Researcher: What surface does the binder cover? The target is a circadian clock protein, with this sequence: MTAAAMEQDGYNLRLYVAGQTPKSVAALANLKKLCETHLPGRYTIEVIDLMKDPALAQRDQIVAIPTLIRQLPEPLKRIIGDLSNAEKVLVGLDIAPS

The starting design is an 80-residue minibinder: MESEEYRAQAEAQKAIFMSYFRKVLSMSPEEAKKKLKPEFKRAYRTLREIEDDPETREEIEFRRAELRRFERELLRKLDR

In silico complex, binder last:
Amino acid sequence: MTAAAMEQDGYNLRLYVAGQTPKSVAALANLKKLCETHLPGRYTIEVIDLMKDPALAQRDQIVAIPTLIRQLPEPLKRIIGDLSNAEKVLVGLDIAPS
Amino acid sequence: MESEEYRAQAEAQKAIFMSYFRKVLSMSPEEAKKKLKPEFKRAYRTLREIEDDPETREEIEFRRAELRRFERELLRKLDR
Repeated sequence: MTAAAMEQDGYNLRLYVAGQTPKSVAALANLKKLCETHLPGRYTIEVIDLMKDPALAQRDQIVAIPTLIRQLPEPLKRIIGDLSNAEKVLVGLDIAPS
Repeated sequence: MESEEYRAQAEAQKAIFMSYFRKVLSMSPEEAKKKLKPEFKRAYRTLREIEDDPETREEIEFRRAELRRFERELLRKLDR
């Protein structure tokens, strides 16, 4: 493991959904808007559909849907719900408000 | 309308867990219980570790209650 990997300037985010439910669609839209506003050019979003791969719910300890996980920077942060309150999401991801 | 969306979300979540646990439920009841109990313990721990504030706490407590209901349902199916 290199020092450069620990100093990465970016956010690796996963959004766990269950198909195209209204809350899942809203969560993704809210997350994209928040990231474009506060993290332009400094984020990745991976969407994981647990209806297509249910075993990932156990592996990643997903206990509610939708769930947002910040994998990087460490430590992991988890936020549940449709992500409609941007200020709460920013706090939950430990992102300094502007 | 919002309650119907909430119910649909809960049904989708339950379907995901039931799909996963169908494989575990094909085992003997004793083997299935051995695999399910630590997974439920981990799930409860995960809910406890999520950021705690008034609005989030209410949703987490609801999710914990749903998880307990789900656990009871699975354990009754194992008849033990």

Modeller: It covers a nonpolar patch formed by the target's Ala18, Leu50, Met51, Pro54, Val63 and Ile65, much of it in loops. Around this lie the target's polar Thr21, Lys23, Gln58 and Gln61, and a strand bearing Arg78 and Ile80. The binder meets this surface with three helices. All structures and changes in binding here come from computer prediction, with no laboratory measurement.

Researcher: What happens with I16N, S19M, R42H and L47F?

Modeller: Predicted affinity falls. In the starting binder, Ile16 on the first helix nestles among the target's Ala18, Leu50, Met51, Pro54 and Ile65, while binder Ser19, Arg42 and Leu47 meet target Pro54, Gln61 and Val63, respectively. Polar asparagine probably suits that greasy pocket poorly, but the variant cannot be placed reliably, so its contacts are unknown.

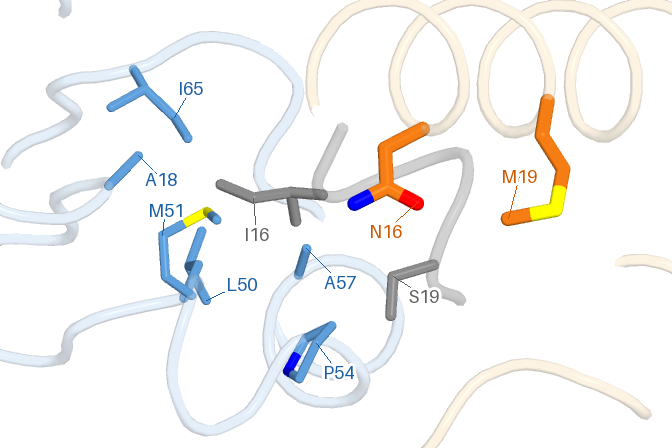
I16N and S19M overlaid on the earlier pose near target Leu50, Met51 and Pro54, with old side chains gray, new ones orange and target residues blue. The close-ups each come from a single predicted structure, whose polar contacts are dashed; the discussion ignores those that don't recur across predictions.

Researcher: And Q9D, I16M, E39G and E59G?

Modeller: These are predicted to destabilize the complex, and the binding geometry is uncertain. Binder Gln9 and Glu39 originally hydrogen-bond to target Thr21 and Gln58, and binder Glu59 rests against target Ile80. Glycine cannot supply such side-chain contacts and tends to loosen helices. Methionine keeps position 16 nonpolar, though it is more flexible than isoleucine.

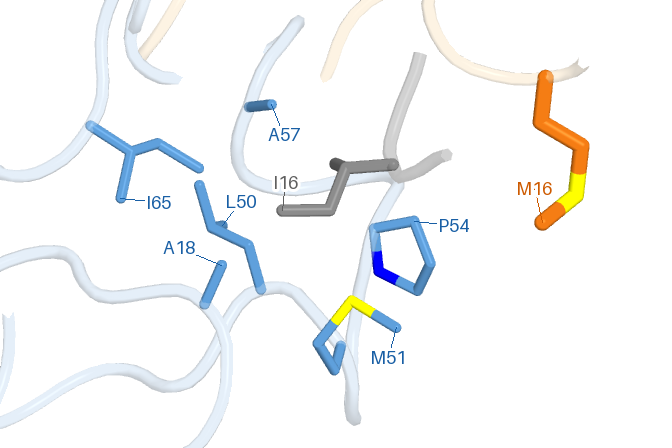
I16M overlaid on the earlier pose, among target Ala18, Leu50, Met51 and Ile65.

Researcher: What about Y20V with E55D?

Modeller: Predicted affinity falls, with no dependable pose. The binder's Tyr20 lies against the target's Gln58 and hydrogen-bonds to it, which valine's side chain cannot do. Binder Glu55, on the third helix, forms a salt bridge with target Lys88; aspartate keeps the charge but may lack the reach.

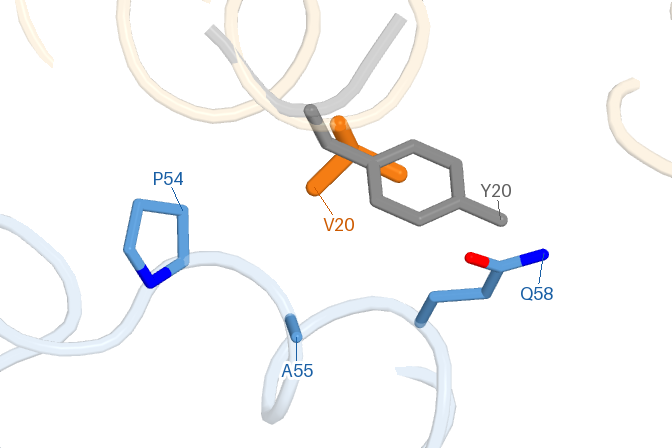
Y20V beside target Pro54 and Gln58.

Researcher: How do Q9G, L47H, E55H and T56H fare?

Modeller: The set is predicted to destabilize the complex. Glycine removes the side chain that reaches target Thr21, Lys23 and Ile65. Histidines replace the leucine against target Val63, the acid paired with target Lys88 and a threonine grazing that lysine. Lost packing and charge pairing are plausible causes, although the variant's placement is unresolved.

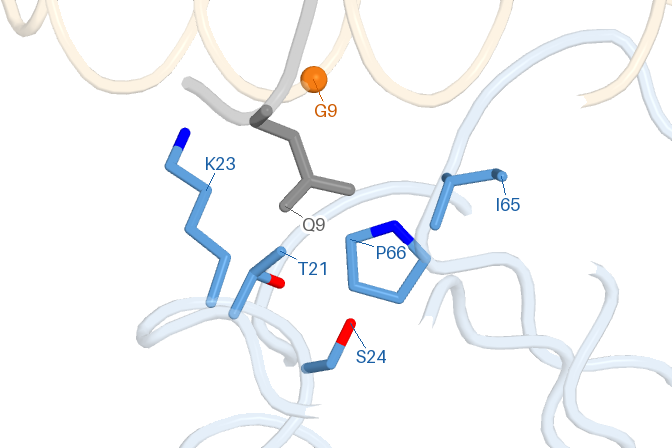
Q9G overlaid on the earlier pose, near target Thr21, Lys23 and Ile65.

Researcher: Suppose the replacements are A12V, S19D, D53K and E55K.

Modeller: Predicted affinity falls, without a trustworthy pose. Binder Asp53 and Glu55 both sit near target Lys88, so lysines there could repel it. Valine adds bulk where binder Ala12 skims target Ala18, Thr21 and Met51, and aspartate brings charge toward target Pro54.

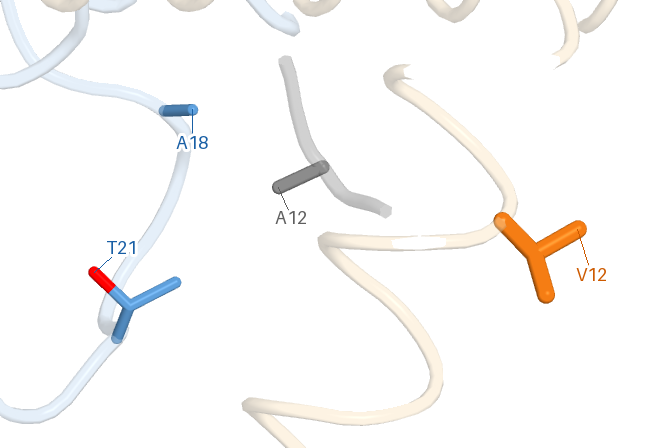
A12V overlaid on the earlier pose, beside target Ala18 and Thr21.

Researcher: What do Y20M, T46Y, I50R and E59L do?

Modeller: They are predicted to destabilize the complex, and where the binder sits is unclear. On its second helix, Thr46 fits against target Val63 and Arg78, where tyrosine may be too large. Arginine at binder position 50 could repel Arg78. Methionine gives up the tyrosine's hydrogen bond to target Gln58, and leucine replaces the acid beside target Ile80.

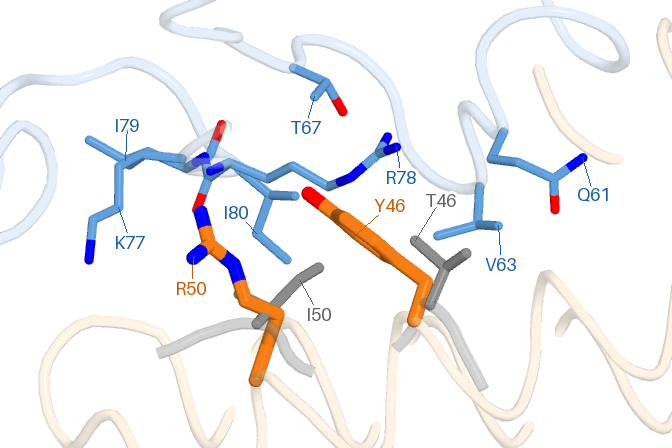
T46Y and I50R overlaid on the earlier pose, near target Val63, Arg78 and Ile80.

Researcher: And R42K with A43T?

Modeller: Predicted affinity is essentially unchanged. Binder Lys42 loses the arginine's contact with target Gln61, while the added bulk of binder Thr43 settles against target Val63. Gains and losses elsewhere may also cancel. The starting design remains the best design so far.

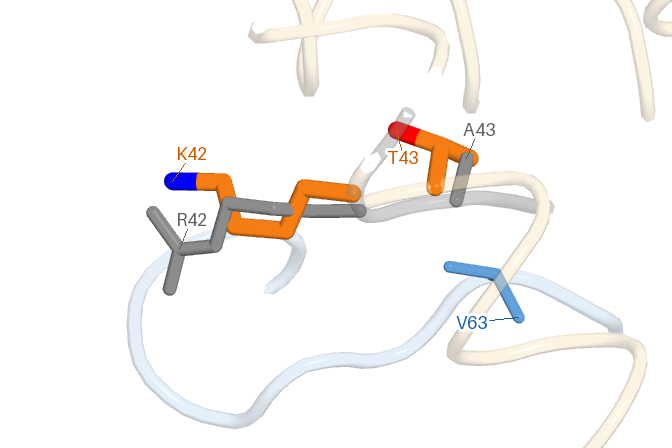
R42K and A43T near target Val63, with the old binder overlaid on the new pose.

Researcher: What comes of E39Y and L67F?

Modeller: Predicted affinity rises sharply. On the binder's second helix, Tyr39 gives up glutamate's hydrogen bond but still lies against target Gln58. On the third, Phe67 reaches target Val63, which the leucine does not consistently touch. Binder Gln9 also gains a hydrogen bond to the backbone of target Lys23. Broad aromatic rings may cover this surface more fully, though neither replacement is tested alone. Both are carried forward in the best design so far.

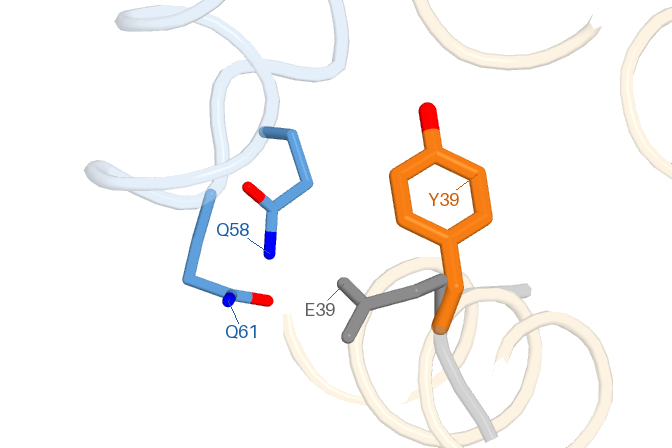
E39Y beside target Gln58 and Gln61.

Researcher: On that background, what about A15L and A43S?

Modeller: The pair is predicted to destabilize the complex. Binder Leu15 only brushes target Met51, and binder Ser43 is in marginal contact with target Gln61 and Val63. Meanwhile, binder Gln9 loses its bond to the target's Lys23 backbone, and the salt bridge to target Lys88 disappears. The local contacts don't explain these distant losses.

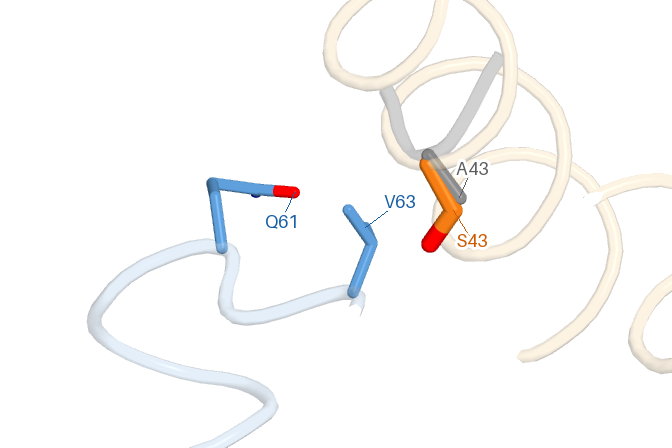
A43S near target Gln61 and Val63.

Researcher: How about Q9N, I16V, F17H and I50L?

Modeller: Predicted affinity falls. In the binder, the smaller Val16 no longer reaches target Ala18, His17 has only a faint version of phenylalanine's contact with target Val63, and Leu50 draws away from target Arg78 and Ile80. Binder Asn9 hydrogen-bonds to the backbone of target Ile65 instead of Lys23. Thinner nonpolar packing is a likely cost.

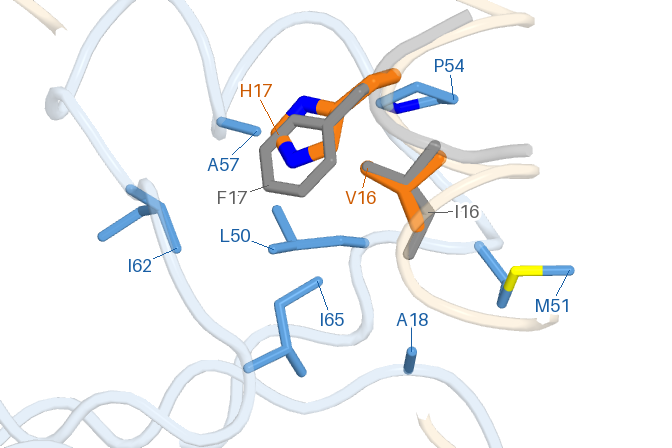
I16V and F17H near target Ala18, Leu50, Ile62 and Ile65.

Researcher: What follows from E5R, S19P, I50M and E59D?

Modeller: Predicted affinity falls steeply, and the binder shifts position. Its Arg5, replacing a glutamate against target Pro22, brings positive charge close to target Lys23, while the shorter Asp59 loses the salt bridge that Glu59 makes with that lysine. Binder Pro19 leaves target Pro54 and may distort the first helix. Binder Met50 touches target Ile79 and Ile80, losing Arg78.

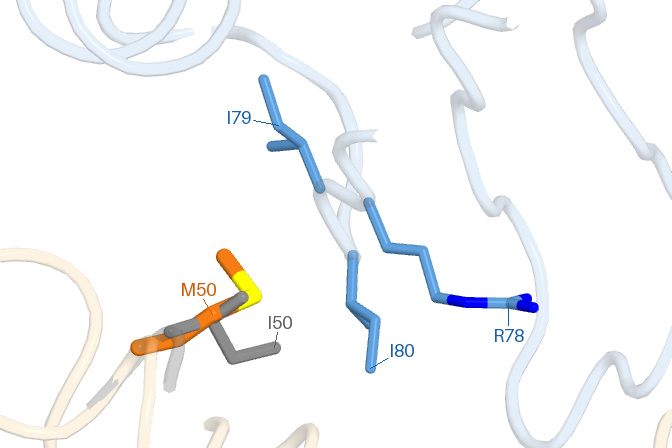
I50M by target Arg78, Ile79 and Ile80, with the old binder overlaid on the new pose.

Researcher: And Q9E, Y20F, I50V and F67L?

Modeller: These are predicted to destabilize the complex greatly. Binder Glu9 still hydrogen-bonds to the target's Lys23 backbone and adds a bond to Thr21, and binder Phe20 stays against target Gln58. However, binder Val50 loses target Arg78, and restoring Leu67 removes that position's contact with target Val63. This fits a useful role for the phenylalanine at 67 without isolating it.

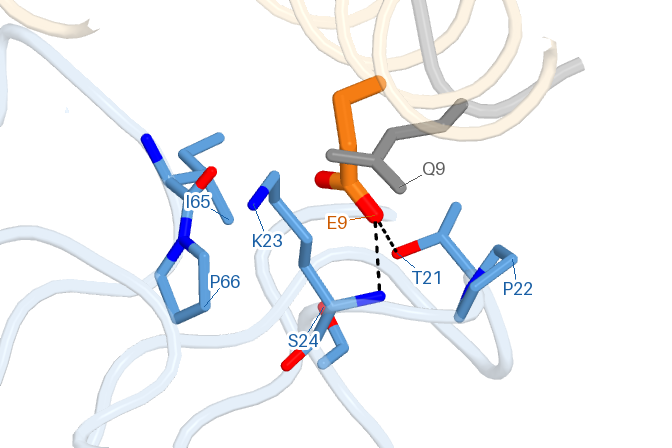
Q9E near target Thr21, Pro22 and Lys23.

Researcher: What about A8I, Q9N, A43S and T46V?

Modeller: Together they are predicted to stabilize the complex. Binder Ile8 covers target Thr21 and Pro22, where alanine only grazes the threonine, and binder Asn9 hydrogen-bonds to Thr21 and the target's Lys23 backbone. On the second helix, Ser43 gains a hydrogen bond to target Gln61, and the more nonpolar Val46 adds Gln61 to its contacts with target Val63 and Arg78. Q9N and A43S also appear in earlier variants that fare worse, so their value may depend on their neighbours. All four join the best design so far.

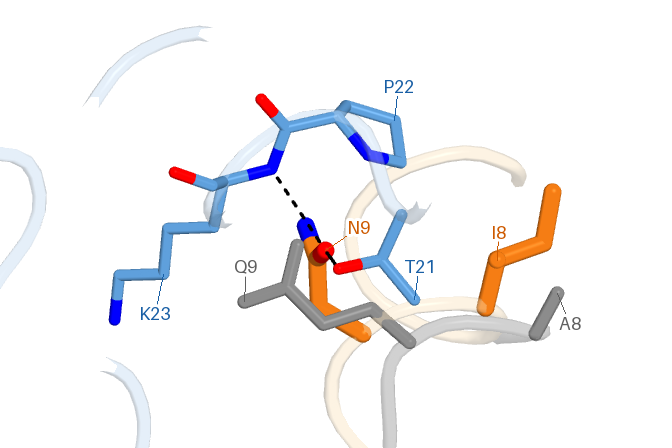
Q9N and A8I beside target Thr21, Pro22 and Lys23.

Researcher: From there, what do Q13H, F17I, Y39T and S43K do?

Modeller: Predicted affinity falls a long way. Binder His13 touches target Val63 but lacks glutamine's hydrogen bond to the target's Ile65 backbone. Without their rings, binder Ile17 loses target Ile62 and Val63, and Thr39 scarcely reaches target Gln58. Binder Lys43 trades the bond to target Gln61 for bonds to Gln58 and the Ala57 backbone, apparently too little to compensate.

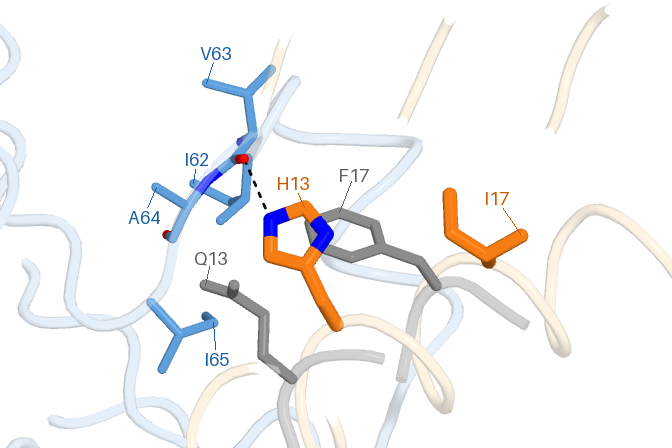
Q13H and F17I near target Ile62, Val63 and Ile65.

Researcher: What happens with A15L and I16V?

Modeller: The combination is predicted to destabilize the complex. Binder Leu15 again makes only glancing contact with target Met51, and binder Val16 again misses target Ala18. A leucine at the rim probably cannot make up for a less well filled pocket.

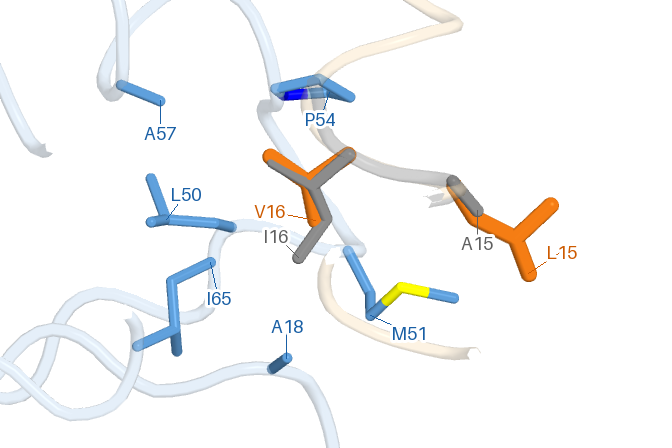
I16V and A15L near target Ala18, Leu50 and Met51.

Researcher: How do E5N, Q13R, S43A and F67Q turn out?

Modeller: There is a large fall in predicted affinity, and no reliable pose. Alanine cannot keep the serine's hydrogen bond to target Gln61, and glutamine puts a polar group where the ring meets target Val63. Arginine may be too long to copy binder Gln13's bond to the target's Ile65 backbone. Asparagine shortens the side chain against target Pro22.

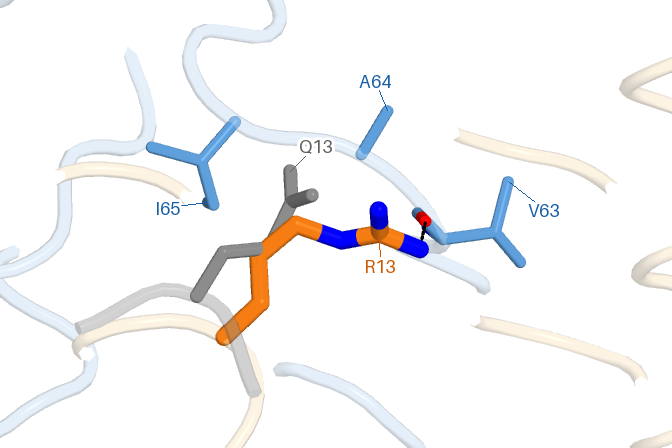
Q13R near target Val63, Ala64 and Ile65.

Researcher: And I16V with K23E?

Modeller: Predicted affinity falls. The binder's own position 23 makes no lasting target contact as lysine or glutamate. Its Val16 loses target Ala18 and Met51, and its Asn9 swaps bonds with target Thr21 and Lys23 for one to the Ile65 backbone. The valine is the likelier cause, though the charge reversal could act indirectly.

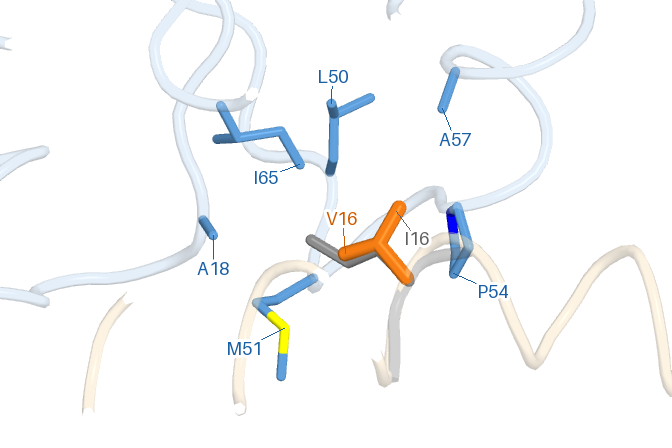
I16V among target Ala18, Leu50, Met51, Pro54 and Ile65.

Researcher: Which design is best overall?

Modeller: The one carrying A8I, Q9N, E39Y, A43S, T46V and L67F. Its predicted affinity is far above the starting design's, and its interface is modelled with confidence. Its sequence is: MESEEYRINAEAQKAIFMSYFRKVLSMSPEEAKKKLKPYFKRSYRVLREIEDDPETREEIEFRRAEFRRFERELLRKLDR

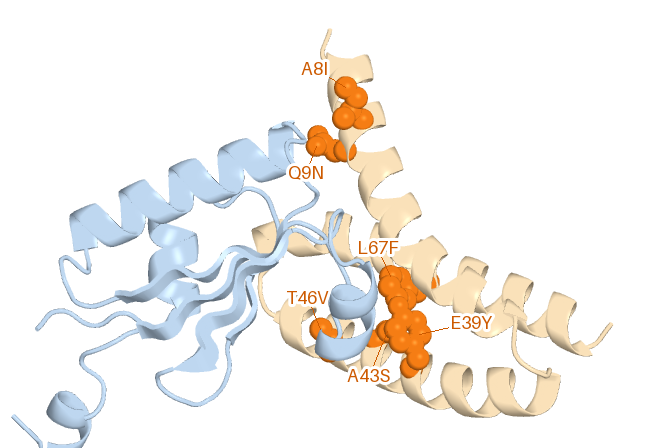
The whole final complex, with the target pale blue, the binder pale orange and side chains that differ from the start as orange spheres.

Researcher: So what does this target want from a binder?

Modeller: The predictions favor a well-filled nonpolar core. Binder Ile16 occupies the pocket between target Ala18 and Ile65, and every variant that replaces it fares worse. Binder Phe17, Val46, Leu47 and Phe67 surround target Val63, while Ile50 meets target Ile80.

At the edges, they favor binder Ile8 over target Pro22, and the rings of Tyr20 and Tyr39 against target Gln58. Neutral polar side chains supply hydrogen bonds: binder Asn9 to target Thr21 and the Lys23 backbone, Gln13 to the Ile65 backbone, and Ser43 to Gln61. Binder acids Asp53 and Glu59 pair with target Lys88 and Lys23.

The predictions argue against smaller or polar side chains in the core, glycine or proline in the contacting helices, and positive charge near target Lys23, Arg78 or Lys88. Since every variant combines replacements, each preference remains an inference.